# Side-chain changes in a minibinder against an HxlR-type protein

The target is a bacterial protein with an HxlR-type helix-turn-helix domain. Its binding site spans several helices and nearby loops, and mixes aliphatic, aromatic and acidic side chains.

Target sequence: MTEPKCCPLEILLSQLAGQWTLYILWVLYTNGSLRFGELRRKVDGISTKVLTDRLRMLEEIGMLHRHHEPTIPPQVTYTLTERANELSGALDNLYEIAVRWYGNSSQIT

Starting binder, with 64 residues and two helices: SRPMTINEINEESTRIKLAALRNLQNAIKSGASGATIRARLEELVLAFLYDWFAIKRYEKRKAQ

Modelled complex:
């Protein structure tokens, strides 16, 4: 018999807590499909190793699609899954609501 | 004070998120009350919201 160790929200957030993970989601959320080199340039300061590890993890947990382009040389692109767009949209919507209800442009900008 | 760079945002946000996660996991392992576990979960959620909001503010500044 196995007891749950955590709630669904802890499961979700524990997978996303590491370095750069949320910013990678943000970059893909706002830019759509990007190649690895484009991601690396936009995520200033990330190492190739960390970016590779984060993208692999995000693919494994269903947050992004990895697409092999049939180009020469072959290229890989990354897009958010519907699941990741849902999560990113929820975070973004909460931010936009807060700004709309309580924001002062001089205070926000 | 000067606006944070994205690198600084990542470092601070990661520290806060991982601390909140560690605190939640420790509360679960120690058999803390449901109220305590909920409070730690709320802190973890808040850490993620602050991270996203800091990213949004950073990116809006850069997009001007």
């Amino acid at each position: 018999m196995t007891e749950p160790k955590c709630c669904p929200l802890e499961i979700l957030l524990s997978q996303l807590a590491g370095q750069w993970t949320l910013y990678i989601l943000w970059v893909l959320y706002t830019n759509g499909s990007l190649r690895f080199g484009e991601l690396r340039r936009k995520v200033d300061g990330i190492s190739t190793k960390v970016l590779t590890d984060r993208l692999r993890m995000l693919e494994e947990i269903g947050m992004l699609h990895r697409h092999h382009e049939p180009t020469i040389p072959p290229q890989v692109t990354y897009t958010l899954t519907e699941r990741a767009n849902e999560l990113s949209g929820a975070l973004d919507n909460l931010y936009e609501i807060a700004v709309r209800w309580y924001g002062n442009s001089s205070q926000i900008t | 004070s000067r606006p944070m760079t994205i690198n600084e945002i990542n470092e601070e946000s990661t520290r806060i998120k991982l601390a909140a996660l560690r605190n939640l996991q420790n509360a679960i392992k120690s058999g803390a009350s449901g109220a305590t576990i909920r409070a730690r979960l709320e802190e973890l959620v808040l850490a993620f919201l602050y991270d996203w909001f800091a990213i949004k503010r950073y990116e809006k500044r850069k997009a001007q």

All structures and binding outcomes here are computed predictions, and none comes from an assay. Each mutant is compared with the baseline, the best design so far. Residues belong to the binder unless marked as the target's.

## 1. Leu41Phe + Val45Leu

Could Leu41Phe + Val45Leu weaken the interaction? Yes, weaker binding is predicted. On helix 2, Phe41 adds target Glu10 to its neighbours, while residue 45 shifts from target Leu9 to target Leu13. The extra bulk may fit poorly, though either substitution could be responsible.

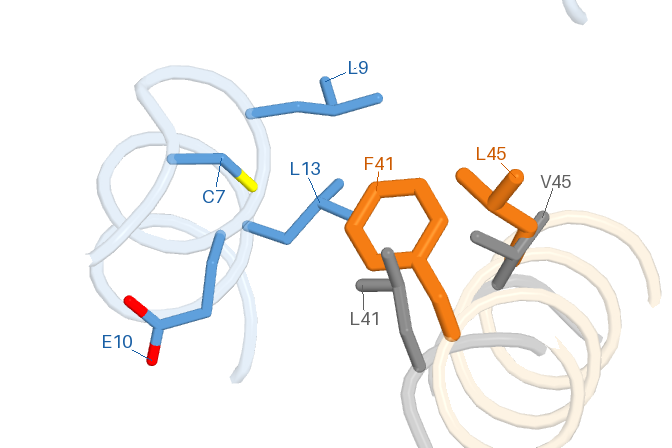
Leu41Phe + Val45Leu, with old side chains gray, new ones orange, and target Cys7, Leu9, Glu10 and Leu13 blue. Throughout, dashed lines are the polar contacts of just the one model drawn; some don't hold up in repeat predictions, and the text doesn't count them.

## 2. Leu21Val

How does predicted affinity change with Leu21Val? It rises, and this mutant becomes the baseline. Both side chains rest against target Ser14 from helix 1. The smaller valine may sit more comfortably, but the contacts, some of which disappear elsewhere, do not explain the gain.

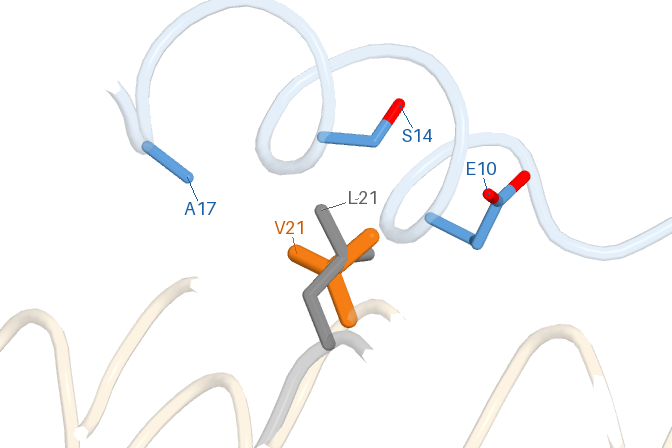
Leu21Val beside target Glu10, Ser14 and Ala17.

## 3. Asn10Leu + Leu24Val

Does Asn10Leu + Leu24Val help or harm binding? It is predicted to help, and both substitutions carry forward. Residue 10 gives up a hydrogen bond to the backbone of target Trp20 but stays against target Gln19 and Trp20. Val24 still meets target Glu10. A nonpolar leucine plausibly suits the tryptophan ring, although neither substitution is tested alone.

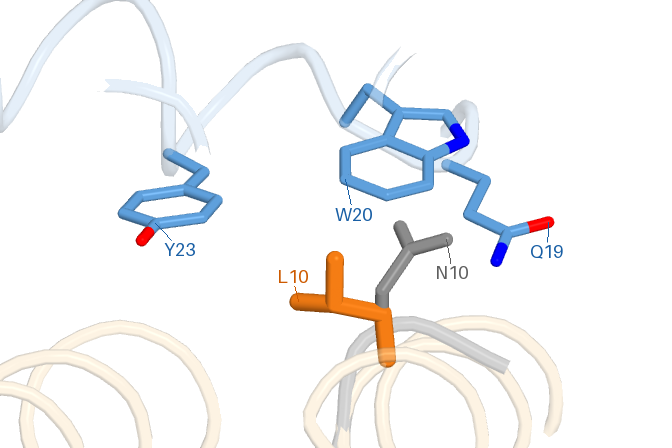
Asn10Leu beside target Gln19, Trp20 and Tyr23.

## 4. Val45Leu + Phe48Gln + Trp52Tyr + Glu59Leu

Where does Val45Leu + Phe48Gln + Trp52Tyr + Glu59Leu rank? Far below the baseline in predicted binding. Gln48 loses target Ala17 and Leu22, and Tyr52 loses target Leu22, Tyr29 and Ser88. Leu59 cannot hydrogen-bond to target Tyr23, and Leu45 again moves to target Leu13. Poorer coverage of the hydrophobic surface probably contributes.

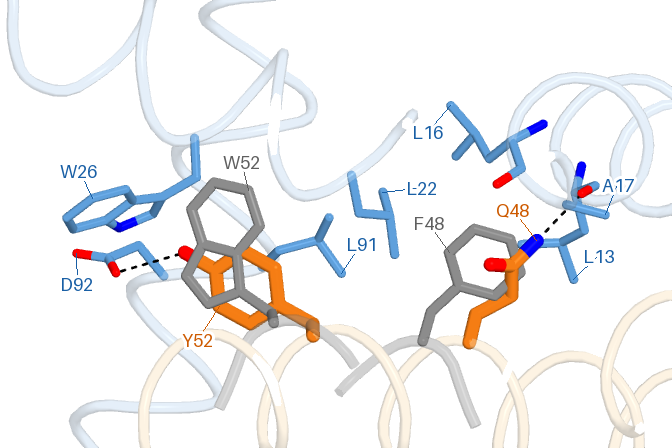
Trp52Tyr + Phe48Gln among target Leu13, Leu22, Trp26 and Asp92.

## 5. Trp52His + Ile55Tyr

Does Trp52His + Ile55Tyr cost us any binding? Yes, the predicted loss is large. In the baseline, Trp52 and Ile55 both lie against target Leu22 and Trp26. The mutant cannot be placed reliably, so it is only an inference that a smaller, polar ring at 52 and a bulkier residue at 55 spoil this fit.

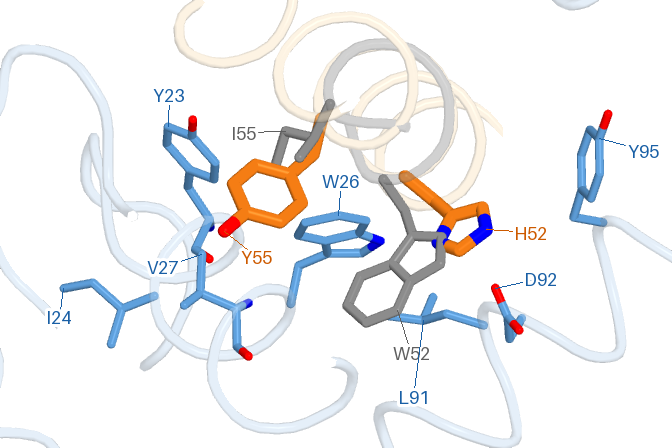
Trp52His + Ile55Tyr laid onto the baseline's pose, near target Tyr23, Trp26 and Asp92.

## 6. Thr14Asp + Leu41Phe + Ile55Leu + Arg57Pro

Could Thr14Asp + Leu41Phe + Ile55Leu + Arg57Pro weaken the interaction? Yes, predicted binding is far weaker. No dependable arrangement emerges, so the new contacts are unknown. Arg57 only grazes target Thr109, but proline there could disrupt helix 2, which carries much of the interface. The other substitutions all alter contacting residues and may share the blame.

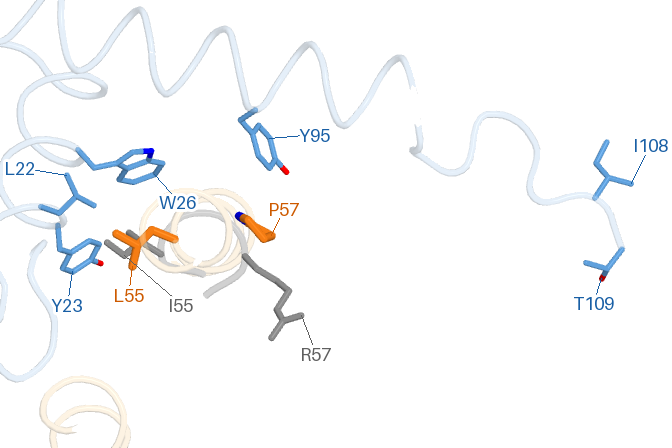
Ile55Leu + Arg57Pro with target Leu22, Tyr23, Trp26 and Thr109.

## 7. Val24Leu + Leu49Phe + Ile55Val + Glu59Val

What happens to predicted affinity with Val24Leu + Leu49Phe + Ile55Val + Glu59Val? It falls steeply. Residues 24 and 49 keep their partners, but the shorter Val55 no longer reaches target Leu22, and Val59 lacks the hydrogen bond to target Tyr23. Lost reach may matter, though the four effects cannot be separated.

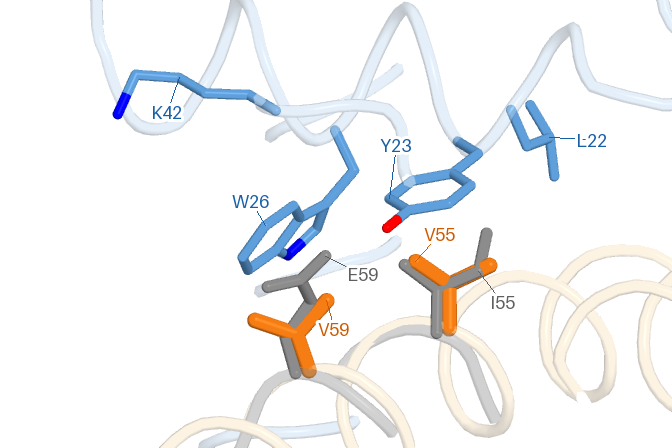
Glu59Val + Ile55Val near target Leu22, Tyr23, Trp26 and Lys42.

## 8. Asn7Asp

Does Asn7Asp help or harm? Neither, really: predicted binding is about the same, and the baseline stays. Both side chains merely brush target Gln19 and Trp20, which may be why the added charge matters little.

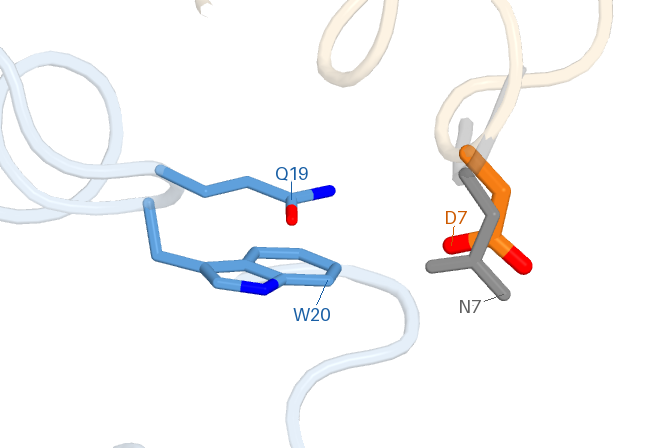
Asn7Asp beside target Gln19 and Trp20.

## 9. Glu59Asp

How does Glu59Asp rank against the baseline? Below it in predicted binding. Glu59 hydrogen-bonds to target Tyr23 and leans on target Trp26, despite sitting near the like charge of target Asp44. Aspartate, one carbon shorter, keeps only the tryptophan contact. With the charge unchanged, length appears to matter.

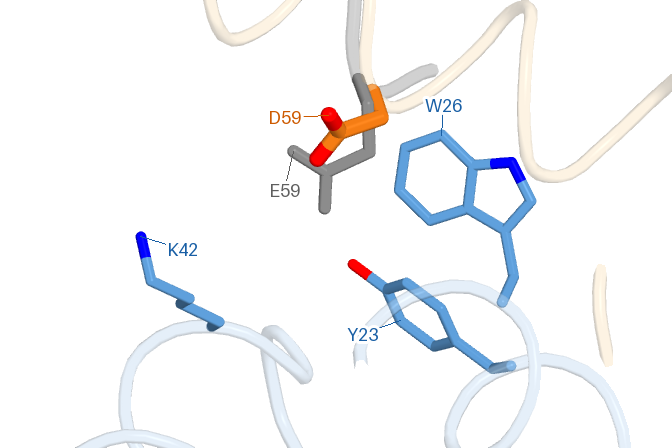
Glu59Asp near target Tyr23, Trp26 and Lys42.

## 10. Val21Leu + Phe48Gln

Does Val21Leu + Phe48Gln cost us anything? Yes, a great deal of predicted binding. Phe48 spans target Leu13, Leu16, Ala17 and Leu22, whereas Gln48 keeps only the first. A polar amide probably suits that greasy patch poorly. Leu21 also undoes an earlier gain, so glutamine may not explain the whole loss.

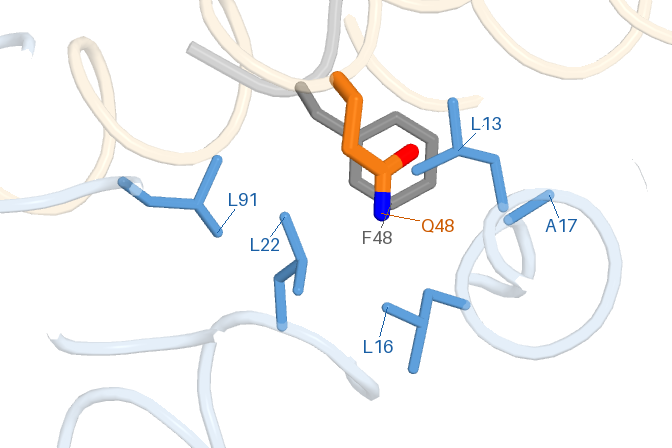
Phe48Gln among target Leu13, Leu16, Ala17 and Leu22.

## 11. Leu10Ser + Val21His + Leu49Val + Arg57Tyr

Could Leu10Ser + Val21His + Leu49Val + Arg57Tyr weaken the interaction? Yes, it is expected to weaken greatly. Ser10 and His21 gain hydrogen bonds to target Gln19 and Glu10, respectively. However, Gln25 loses target Glu10, Val49 loses target Leu91, and Tyr57 finds no lasting partner. The new polar contacts apparently fail to compensate.

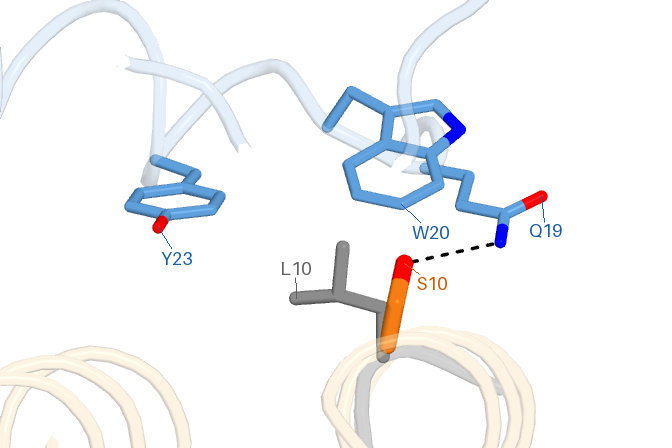
Leu10Ser beside target Gln19, Trp20 and Tyr23.

## 12. Gln25Arg

How does predicted affinity respond to Gln25Arg? It holds about steady, so Gln25 stays. Arginine replaces a hydrogen bond to target Glu10 with a salt bridge and adds a hydrogen bond to target Ser14. The cost of desolvating and ordering a long, charged side chain may offset these gains.

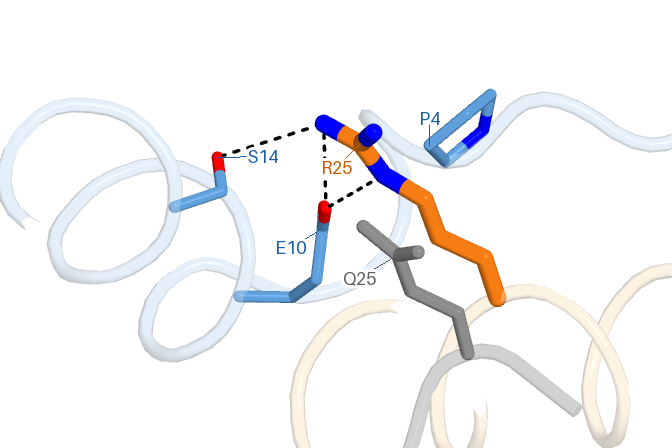
Gln25Arg near target Pro4, Glu10 and Ser14.

## 13. Glu12Ile + Asp51Glu + Phe53Ala + Glu59Arg

Does Glu12Ile + Asp51Glu + Phe53Ala + Glu59Arg help or harm? It helps predicted binding, and all four substitutions enter the baseline. Arg59 keeps the hydrogen bond to target Tyr23, adds one to the backbone of target Lys42, and turns the like-charge pairing with target Asp44 into a salt bridge.

That is a plausible source of the gain, but it is not isolated. Glu51 still meets target Leu22, Ala53 keeps target Tyr95 while losing target Leu94, and Ile12 has no regular partner on the target.

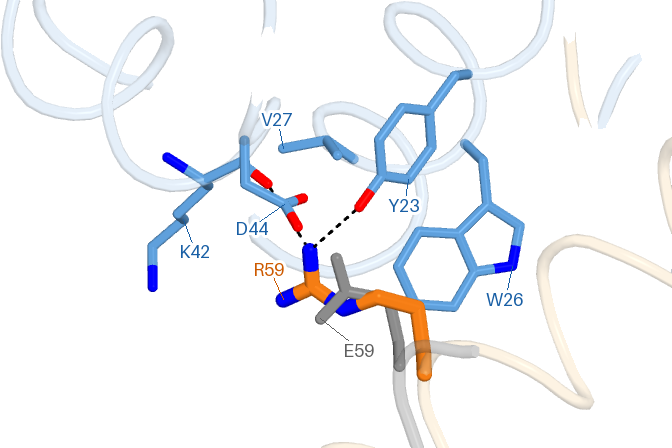
Glu59Arg among target Tyr23, Trp26, Lys42 and Asp44.

## 14. Val21Glu + Glu51Val

Where does Val21Glu + Glu51Val rank? Far below the baseline in predicted binding. Glu21 brings a negative charge close to target Glu10, while Val51 keeps the contact with target Leu22. Repulsion is a likely cause, though a cost from Val51 cannot be excluded.

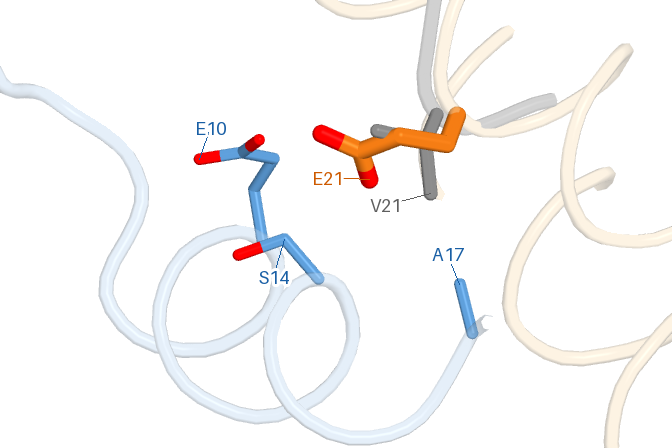
Val21Glu beside target Glu10, Ser14 and Ala17.

## 15. Ile28Val + Glu51Ala + Arg59Tyr + Lys60Glu

Does Ile28Val + Glu51Ala + Arg59Tyr + Lys60Glu cost us binding? Yes, the computed loss is large. Tyr59 retains only target Trp26, giving up arginine's salt bridge and hydrogen bonds, and Glu60 sits near the like charge of target Glu96. Val28 loses target Cys7, and Ala51 scarcely reaches target Leu22. Poorer charge matching and looser packing may both contribute.

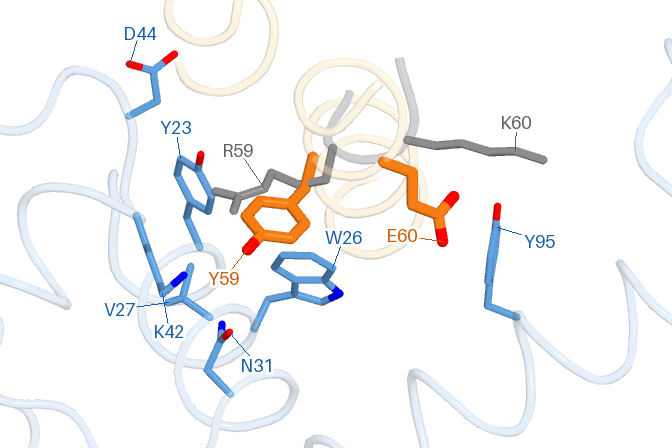
Arg59Tyr + Lys60Glu with target Tyr23, Trp26, Asp44 and Tyr95.

## 16. Tyr58Glu

Could Tyr58Glu weaken the interaction? Yes, it is predicted to. Tyr58 rests on target Asp44 and hydrogen-bonds to it, whereas Glu58 makes no lasting contact. Neighbouring Arg59 also loses its bond to the backbone of target Lys42. This acidic spot seems to prefer a hydrogen-bond donor to another carboxylate.

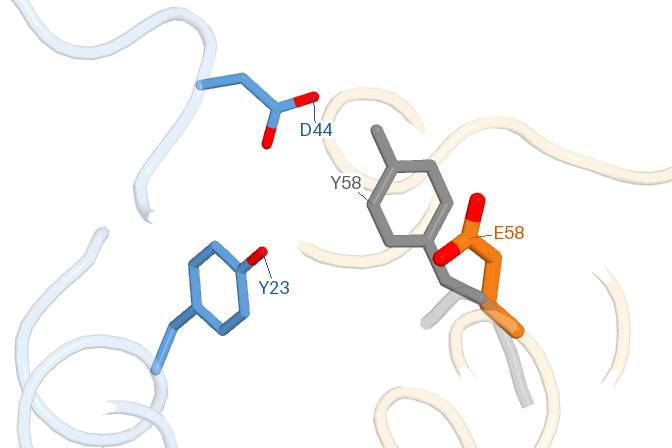
Tyr58Glu near target Tyr23 and Asp44.

## 17. Asn7Lys + Leu10Thr + Glu51Asp + Arg57Glu

How does predicted affinity change with Asn7Lys + Leu10Thr + Glu51Asp + Arg57Glu? It falls. Residues 7 and 51 keep their partners, while Thr10 and Glu57 gain hydrogen bonds to target Gln19 and Tyr95, respectively. Yet residue 10 loses target Tyr23, Lys62 loses its salt bridge to target Asp44, and Lys17 and Arg59 lose bonds to the target backbone. These losses may outweigh the additions.

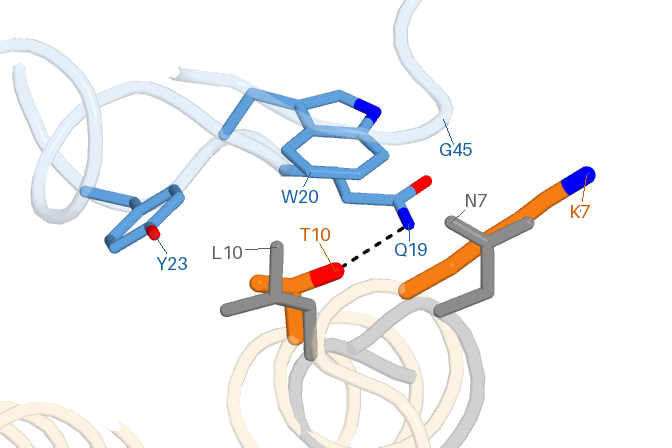
Leu10Thr + Asn7Lys beside target Gln19, Trp20, Tyr23 and Gly45.

## The best design

Mutant 13 is the best of the series, with predicted binding far above the start. It carries Asn10Leu + Glu12Ile + Leu21Val + Leu24Val + Asp51Glu + Phe53Ala + Glu59Arg.

Its sequence: SRPMTINEILEISTRIKLAAVRNVQNAIKSGASGATIRARLEELVLAFLYEWAAIKRYRKRKAQ

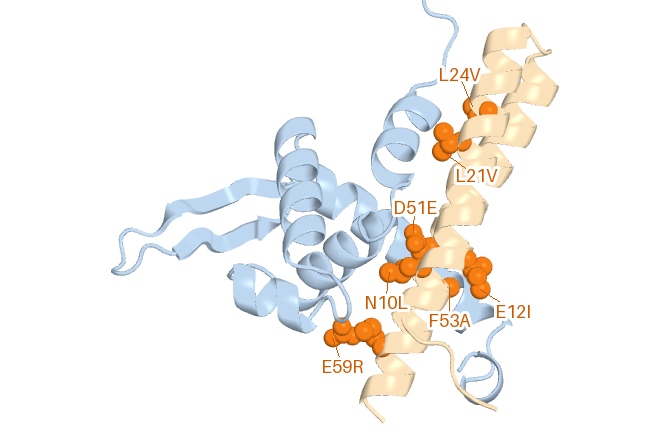
The final complex, with the target pale blue, the binder pale orange, and side chains that differ from the start as orange spheres.

## What this target wants from a binder

The predictions favor a hydrophobic core on helix 2: Phe48 over target Leu13, Leu16 and Leu22, Trp52 against target Trp26 and Asp92, and Leu49 and Ile55 alongside. These positions change only in combinations, so their individual importance is inferred.

Around target Tyr23 and Asp44, they favor long hydrogen-bond donors and positive charge, as Tyr58, Arg59 and Lys62 provide. Lys56, though never varied, similarly pairs with target Asp92 and Glu96. On helix 1, they favor the compact valine at 21 and probably a nonpolar leucine at 10, while 7 and 25 tolerate the single substitutions tried.

The predictions argue against smaller or more polar residues at 48 and 52, added bulk at 41 and 45 together, a short side chain at 59, and probably proline within helix 2. They also disfavor acids facing target Glu10, Asp44 or Glu96, and extra hydrogen bonds alone do not ensure better predicted binding.